Side-chain substitutions in a minibinder against the E1 domain of an amyloid-beta-like protein

A phenylalanine on a beta strand, with a histidine beside it and an extended loop nearby, marks the site considered here on the E1 domain of the amyloid-beta-like protein of Caenorhabditis elegans. The binder is a 79-residue miniprotein. All structures and outcomes that follow come from computational prediction and scoring of the interface, and none is measured.

The target sequence is: EKFIPMVAFSCGYRNQYMTEEGSWKTDDERYATCFSGKLDILKYCRKAYPSMNITNIVEYSHEVSISDWCREEGSPCKWTHSVRPYHCIDGEFHSEALQVPHDCQFSHVNSRDQCNDYQHWKDEAGKQCKTKKSKGNKDMIVRSFAVLEPCALDMFTGVEFVCCPN

The starting design is: EDLRLAVRNPEQDEYAILDVRLDGDELHAIPPPEPDGEPESRDPVVVTVNGRRYRLRVARYEEDGEPVYRVESARRLDQ

Modelled complex:
Amino acid sequence: EKFIPMVAFSCGYRNQYMTEEGSWKTDDERYATCFSGKLDILKYCRKAYPSMNITNIVEYSHEVSISDWCREEGSPCKWTHSVRPYHCIDGEFHSEALQVPHDCQFSHVNSRDQCNDYQHWKDEAGKQCKTKKSKGNKDMIVRSFAVLEPCALDMFTGVEFVCCPN
Amino acid sequence: EDLRLAVRNPEQDEYAILDVRLDGDELHAIPPPEPDGEPESRDPVVVTVNGRRYRLRVARYEEDGEPVYRVESARRLDQ
Repeated sequence: EKFIPMVAFSCGYRNQYMTEEGSWKTDDERYATCFSGKLDILKYCRKAYPSMNITNIVEYSHEVSISDWCREEGSPCKWTHSVRPYHCIDGEFHSEALQVPHDCQFSHVNSRDQCNDYQHWKDEAGKQCKTKKSKGNKDMIVRSFAVLEPCALDMFTGVEFVCCPN
Repeated sequence: EDLRLAVRNPEQDEYAILDVRLDGDELHAIPPPEPDGEPESRDPVVVTVNGRRYRLRVARYEEDGEPVYRVESARRLDQ
């Protein structure tokens, strides 16, 4: 895939989506701009990327500063907002490869009986790293993590993570 | 730059620890000392490194009761 399909929302402003050129574009059509449900976000992903097989969404972990937001139709497009976009998952899910520096430990938690949101798995990785010690008997913290297989809209069966000495 | 990556191998339902060399935006296999015998399997694995996707062919061996992986080839997918 050439780029990461993502959508961004700021209530009261026209939606934006990521283009193949790596820039955000304002949607020309009126679509609901104040979403309350993740299903509406999935539907918008499918509208923004109609040639792709969008099957799920995942909330981005950081705020992204996006410029040139347009208020309602006819308004100037001059505002900048920091928002958390959603990654639109195209086709088969592929977990991220995590770098495992020399003195770090890789682990994972994966259970087909669990289906929890992004924040749950982020917190779980943190808890797991706190139970570990390095060779030098030093406390460990999360260096990086990634969610595993989706099991529902914006929900996942586990987390992979790398713990490194603090 | 040499990287040590943890990545899921869905064909074996396990995690592989892979050694690769990143040169700019090209990813290369790092051959370890020659393994003894044929690999038990060769599987495709897709990884993301620095925002770019690569398709790897990984060979799986068993050494001392543990799985050991060797990257045989890597190809960038965004071309």

In the starting model, the binder's first strand pairs with the target loop, Arg4 and Ala6 forming backbone hydrogen bonds with target Val100 and Leu98. Binder Ala6 and Tyr15 rest against the phenylalanine, Phe106, while the fourth strand lies along target His94, Glu96 and Ala97. Each step alters the working design, meaning the best binder so far, and is judged against it.

(1) Threonine in place of Tyr15, together with histidine in place of Thr48, is computed to be unfavorable. Beforehand, the tyrosine on the second strand covers target Phe106 and His108, and Thr48 on the fourth strand meets target Glu96. The variant cannot be placed reliably on the target, so its contacts are unknown and neither substitution can be singled out.

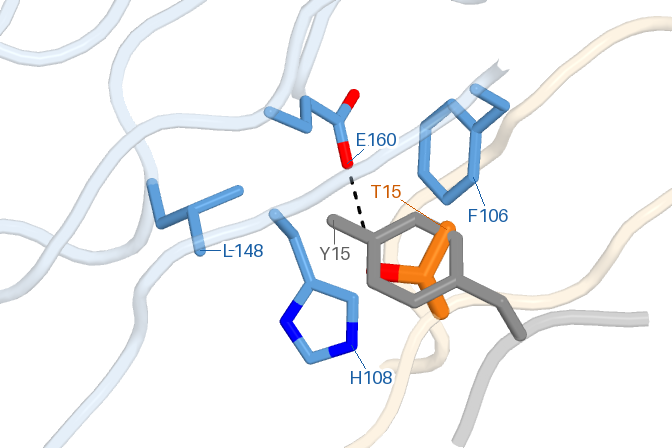
Threonine in place of Tyr15 near target Phe106, His108, Leu148 and Glu160, with the old side chain gray, the new one orange and target residues blue. Dashes in these pictures mark polar contacts in a single prediction; the text follows the consensus of the predictions, so the two can differ.

(2) Arginine in place of Ala6 and aspartate in place of Ile17 leave the score about level and are not retained. The binder adopts a different pose. Position 6 leaves target Leu98 and Phe106 to lie against Tyr60 and pair with the backbone of Ala97, while position 17, previously without a steady partner, grazes target Ile4. A long arginine may not fit easily where a methyl group sat.

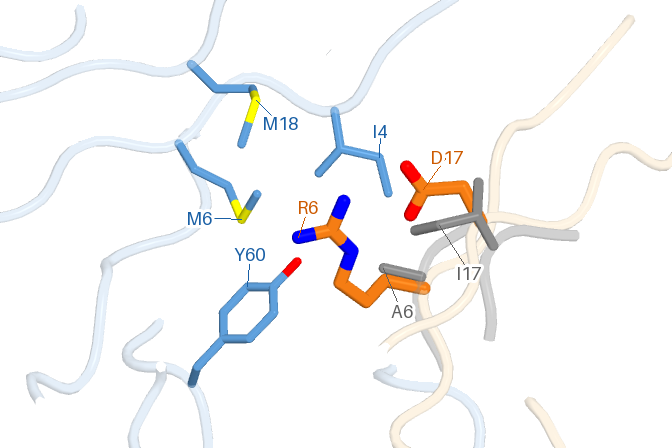
Arginine in place of Ala6 and aspartate in place of Ile17, with the old binder overlaid on the new pose near target Ile4, Met6, Met18 and Tyr60.

(3) With arginine in place of Ala6 and isoleucine in place of Val46, the design is inferior by the score. The original residues touch target Phe106 and His94, respectively, but no dependable pose emerges for the variant. Both substitutions add bulk at the interface, so crowding is a possible cause, although no modelled contact confirms it.

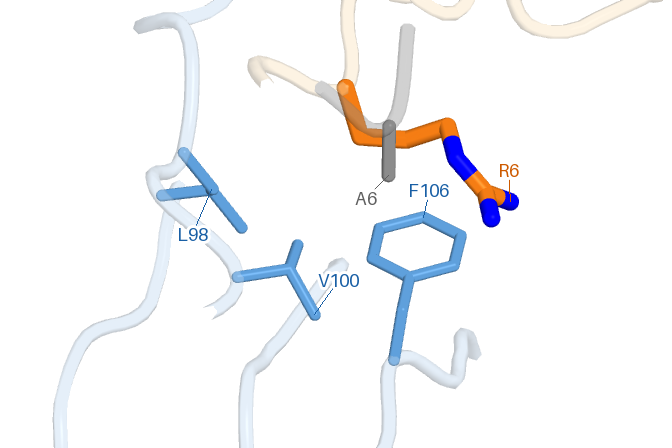
Arginine in place of Ala6, with target Leu98, Val100 and Phe106.

(4) Glutamine in place of Tyr15 and phenylalanine in place of Val47 are computed to be favorable, and both enter the working design. The glutamine keeps contact with target Phe106 but gives up His108, which binder Arg8 takes over as the pose shifts. On the fourth strand, Phe47 reaches target Gln99 as well as Ala97, and binder Pro44 replaces Val46 against target His94. The larger ring plausibly covers the loop better, but its contribution cannot be separated from that of the glutamine.

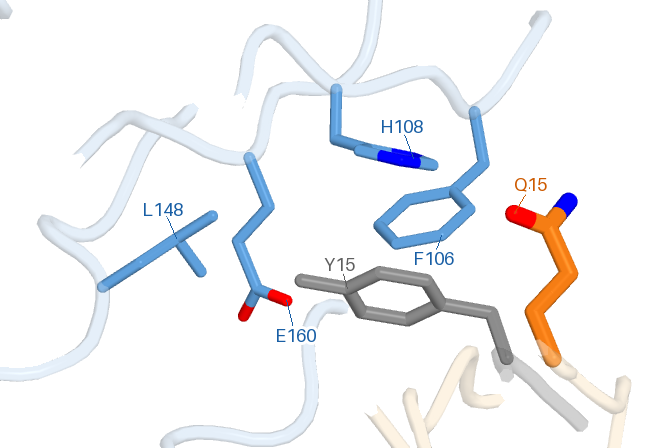
Glutamine in place of Tyr15, with target Phe106, His108, Leu148 and Glu160.

(5) The score is essentially unmoved by arginine in place of Pro10 and serine in place of Val46, and the working design stands. Where the loop proline only brushes target Glu149, the arginine forms a salt bridge with it and also contacts target Phe93. Ser46 meets target Val58 and keeps the backbone bond to Ala97 while losing that to Ser95. Gains and losses may cancel, or an exposed salt bridge may simply be worth little.

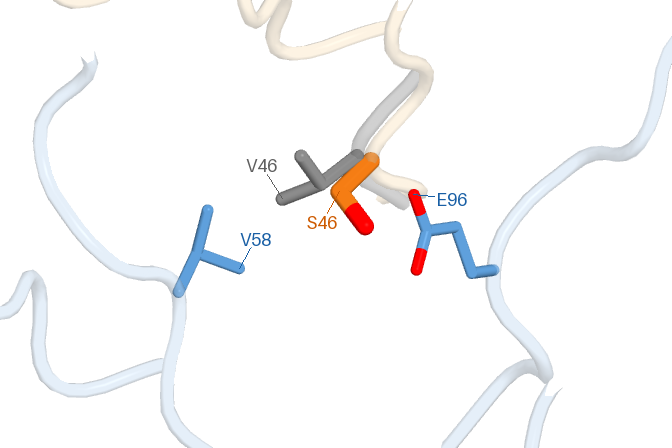
Serine in place of Val46, with the old binder overlaid on the new pose near target Val58 and Glu96.

(6) Serine in place of Arg4 and asparagine in place of Leu77 are computed to be neutral and are set aside. The serine loses the arginine's side-chain contacts with target Val100 and His102 but preserves the backbone pairing with Val100, which needs no particular side chain. In a binder loop, Asn77 stays against target Ile4, bonds to its backbone and also touches Phe3, perhaps compensating.

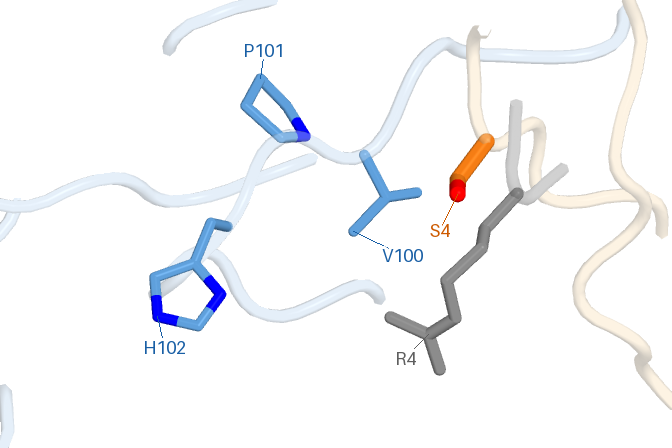
Serine in place of Arg4, with target Val100, Pro101 and His102.

(7) Valine in place of Gln15, with isoleucine in place of Leu77, proves inferior by the score. The valine still touches target Phe106, but position 77 loses its hold on target Ile4. The pose shifts, parting binder Arg8 from target His108 and binder Pro44 from target His94. Either beta-branched side chain could be responsible on this evidence.

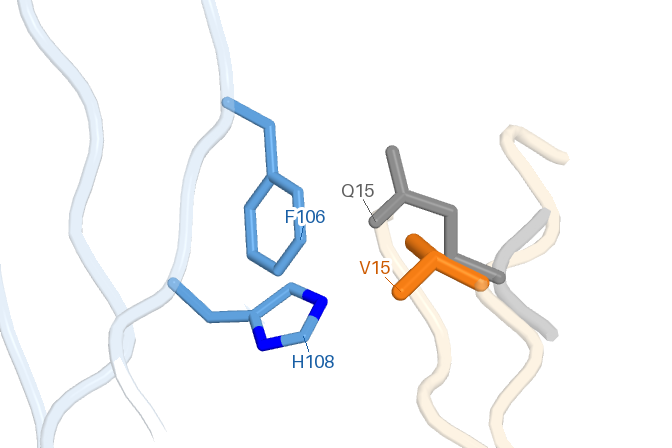
Valine in place of Gln15, with target Phe106 and His108.

(8) Aspartate in place of Ile17 and arginine in place of Pro44 give an equivalent score and are not kept. Position 17 loses its faint contact with target Val100, while position 44 moves from target His94 to bond with the backbones of Val100 and Cys104. This is a different pose, so the tie says little about either residue in the original arrangement.

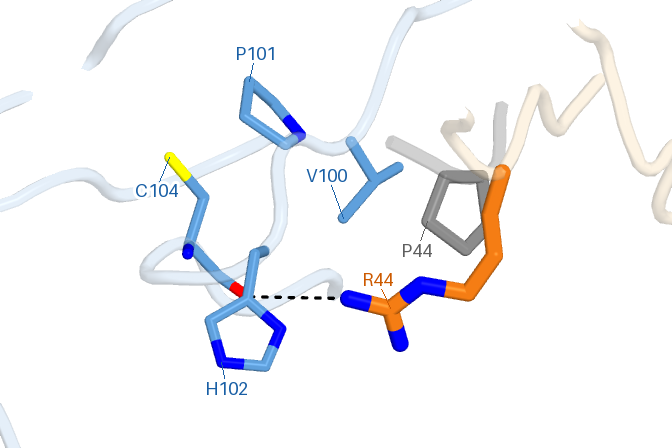
Arginine in place of Pro44, with the old binder overlaid on the new pose near target Val100, Pro101, His102 and Cys104.

(9) Phenylalanine in place of Asp43 is superior by the score and is carried forward. The aspartate, on the fourth strand, sits close to the similarly charged target Glu92, whereas the phenylalanine has no steady target partner. The benefit therefore probably comes from relieving repulsion, with no sign that the ring itself is needed. Elsewhere, binder Val7 gains contact with target Ala97, and binder Gln15 a hydrogen bond to target His108.

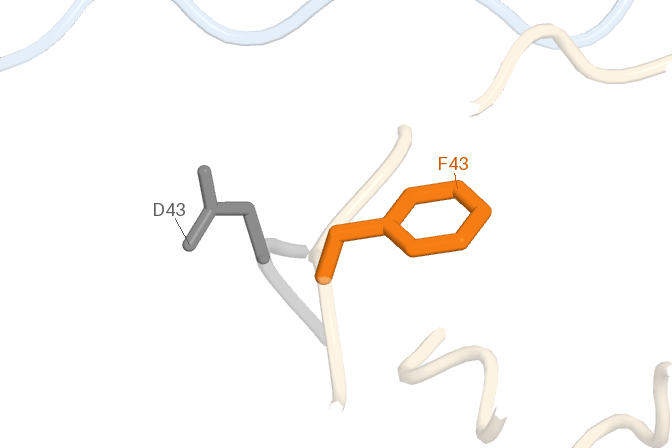
Phenylalanine in place of Asp43, with no target residue close enough to be drawn.

(10) Tryptophan in place of Leu5 and serine in place of Gln15 are computed to be strongly unfavorable. Locally little seems amiss: the tryptophan adds target Leu98 to the leucine's partners, Ala97 and Gln99, and the serine stays on target Phe106 while its hydrogen bond moves from His108 to Glu160. However, binder Val46 loses its backbone bond to target Ser95, and binder Arg8 leaves His108. The bulky indole may disturb the strand pairing, but the contacts do not fully explain so large a loss.

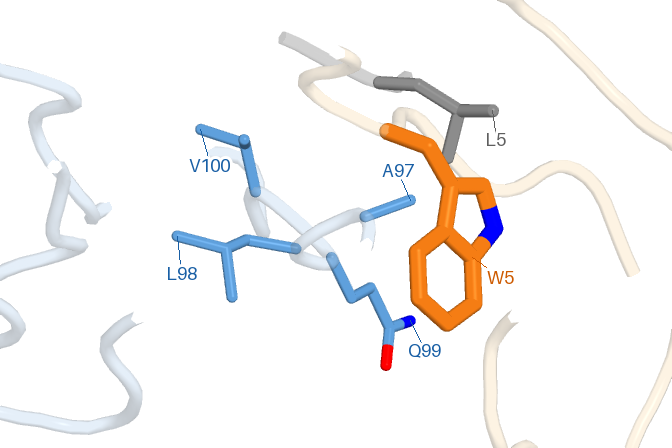
Tryptophan in place of Leu5, with target Ala97, Leu98, Gln99 and Val100.

(11) A design with arginine in place of Ala6 and aspartate in place of Val46 is inferior by the score. Both positions keep their backbone bonds, and the arginine lies against target Val100 as well as Phe106. The aspartate, however, brings negative charge close to target Glu96, and in the shifted pose binder Gln15 loses its bond to target His108. Repulsion and added bulk may both contribute.

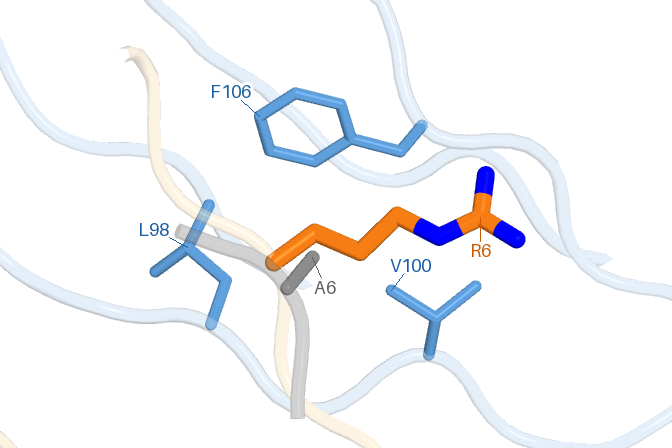
Arginine in place of Ala6, shown beside target Leu98, Val100 and Phe106.

(12) Tyrosine in place of Pro44 and glutamate in place of Arg75 make no appreciable computed difference, and neither is adopted. The tyrosine rests on target His94 just as the proline does, suggesting that either ring serves. On the sixth strand, position 75 gives up only a marginal contact with target Glu1.

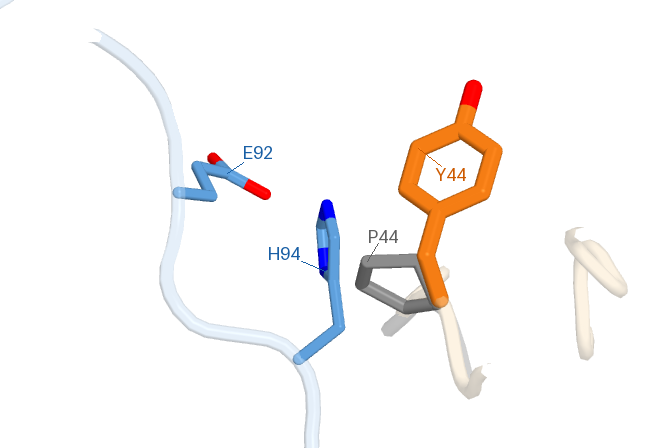
Tyrosine in place of Pro44, with target Glu92 and His94.

(13) Alanine in place of Val7 and lysine in place of Val46 are computed to be slightly favorable, and both join the working design. The smaller alanine still meets target Ala97. The lysine preserves the backbone bonds to target Ser95 and Ala97 and adds contact with His94, and its charge may suit the nearby Glu96. Binder Arg8 gains hydrogen bonds to target Ser95 and Glu160, while binder Leu77 leaves target Ile4. The small advantage cannot be assigned to either substitution alone.

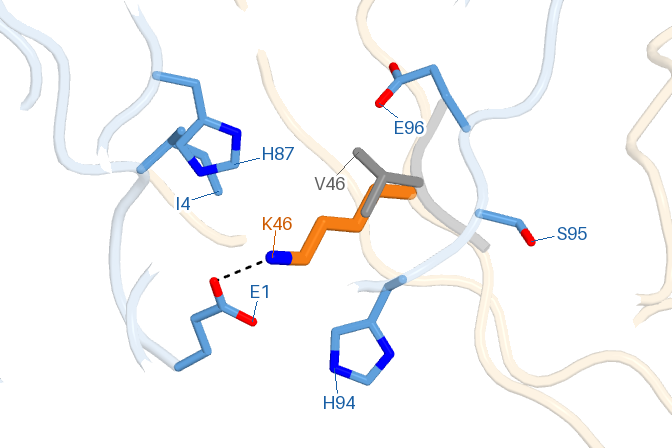
Lysine in place of Val46, with target residues including His94, Ser95 and Glu96.

(14) Serine in place of Pro10 is neutral by the score and is not retained. A glancing contact with target Glu149 becomes a hydrogen bond, while at target His108 a bond from binder Arg8 replaces one from binder Asp13. As in step 5, a polar partner for Glu149 at this position brings no net gain.

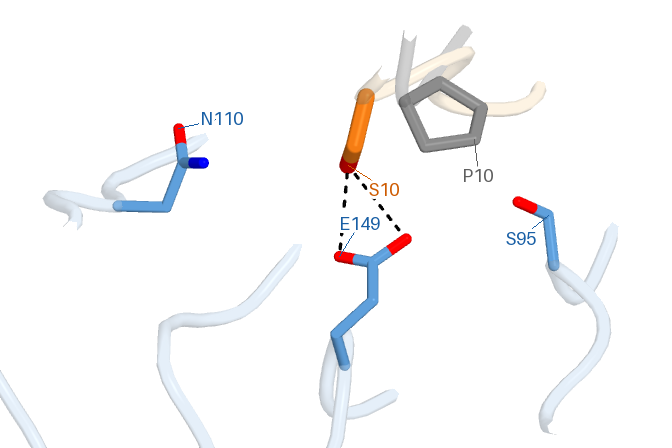
Serine in place of Pro10, with target Ser95, Asn110 and Glu149.

(15) Valine in place of Gln15, now on its own, leaves the score about the same, and the glutamine stays. Both side chains touch target Phe106, so a polar tip appears dispensable here, although binder Asp13 loses its bond to target His108. This hints that Ile77, or the combination, caused the loss in step 7, though the working design has changed since then.

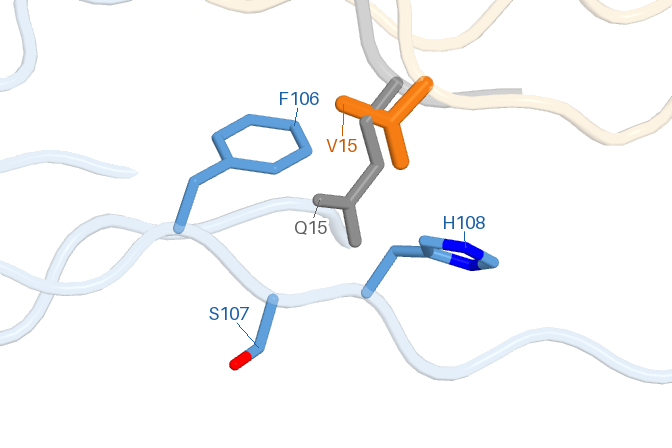
Valine in place of Gln15, with target Phe106, Ser107 and His108.

The best design overall is that of step 13, which differs from the start by Ala7, Gln15, Phe43, Lys46 and Phe47. It is far superior to the starting design by the score, and its interface is predicted with moderate confidence.

Its sequence is: EDLRLAARNPEQDEQAILDVRLDGDELHAIPPPEPDGEPESRFPVKFTVNGRRYRLRVARYEEDGEPVYRVESARRLDQ

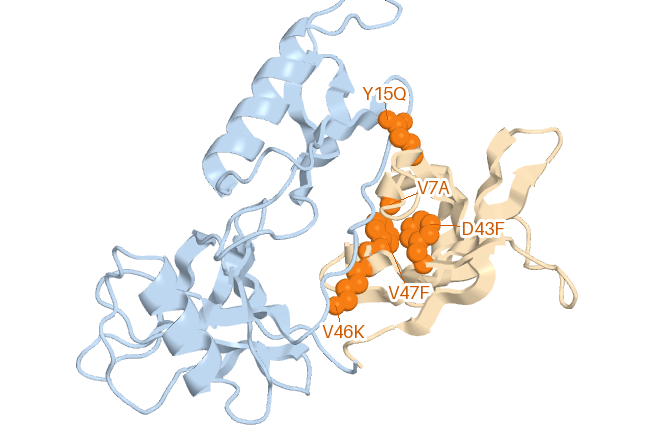
The final complex, with the target pale blue, the binder pale orange and the side chains that differ from the start as orange spheres.

The predictions favor a binder that holds the target loop from Ser95 to Val100 through backbone hydrogen bonds at binder positions 4, 6 and 46. Around these bonds they favor modest nonpolar side chains on the first strand: leucine at 5, alanine at 6 against target Phe106, and alanine or valine at 7. Phenylalanine at 47 and lysine at 46 appear to suit the fourth strand, although each is tested only in a pair. Position 15 meets Phe106 about equally well with glutamine or valine, and position 44 meets His94 with proline or tyrosine. Binder Arg8, never itself varied, spans target His108, Asn110 and Leu148 and forms a salt bridge with Glu149.

The predictions most clearly disfavor an acidic residue at 43, near target Glu92, and probably also one at 46, near Glu96. Tryptophan at 5 and arginine at 6 never accompany an improvement, and added polar contacts from position 10 bring no gain in predicted binding.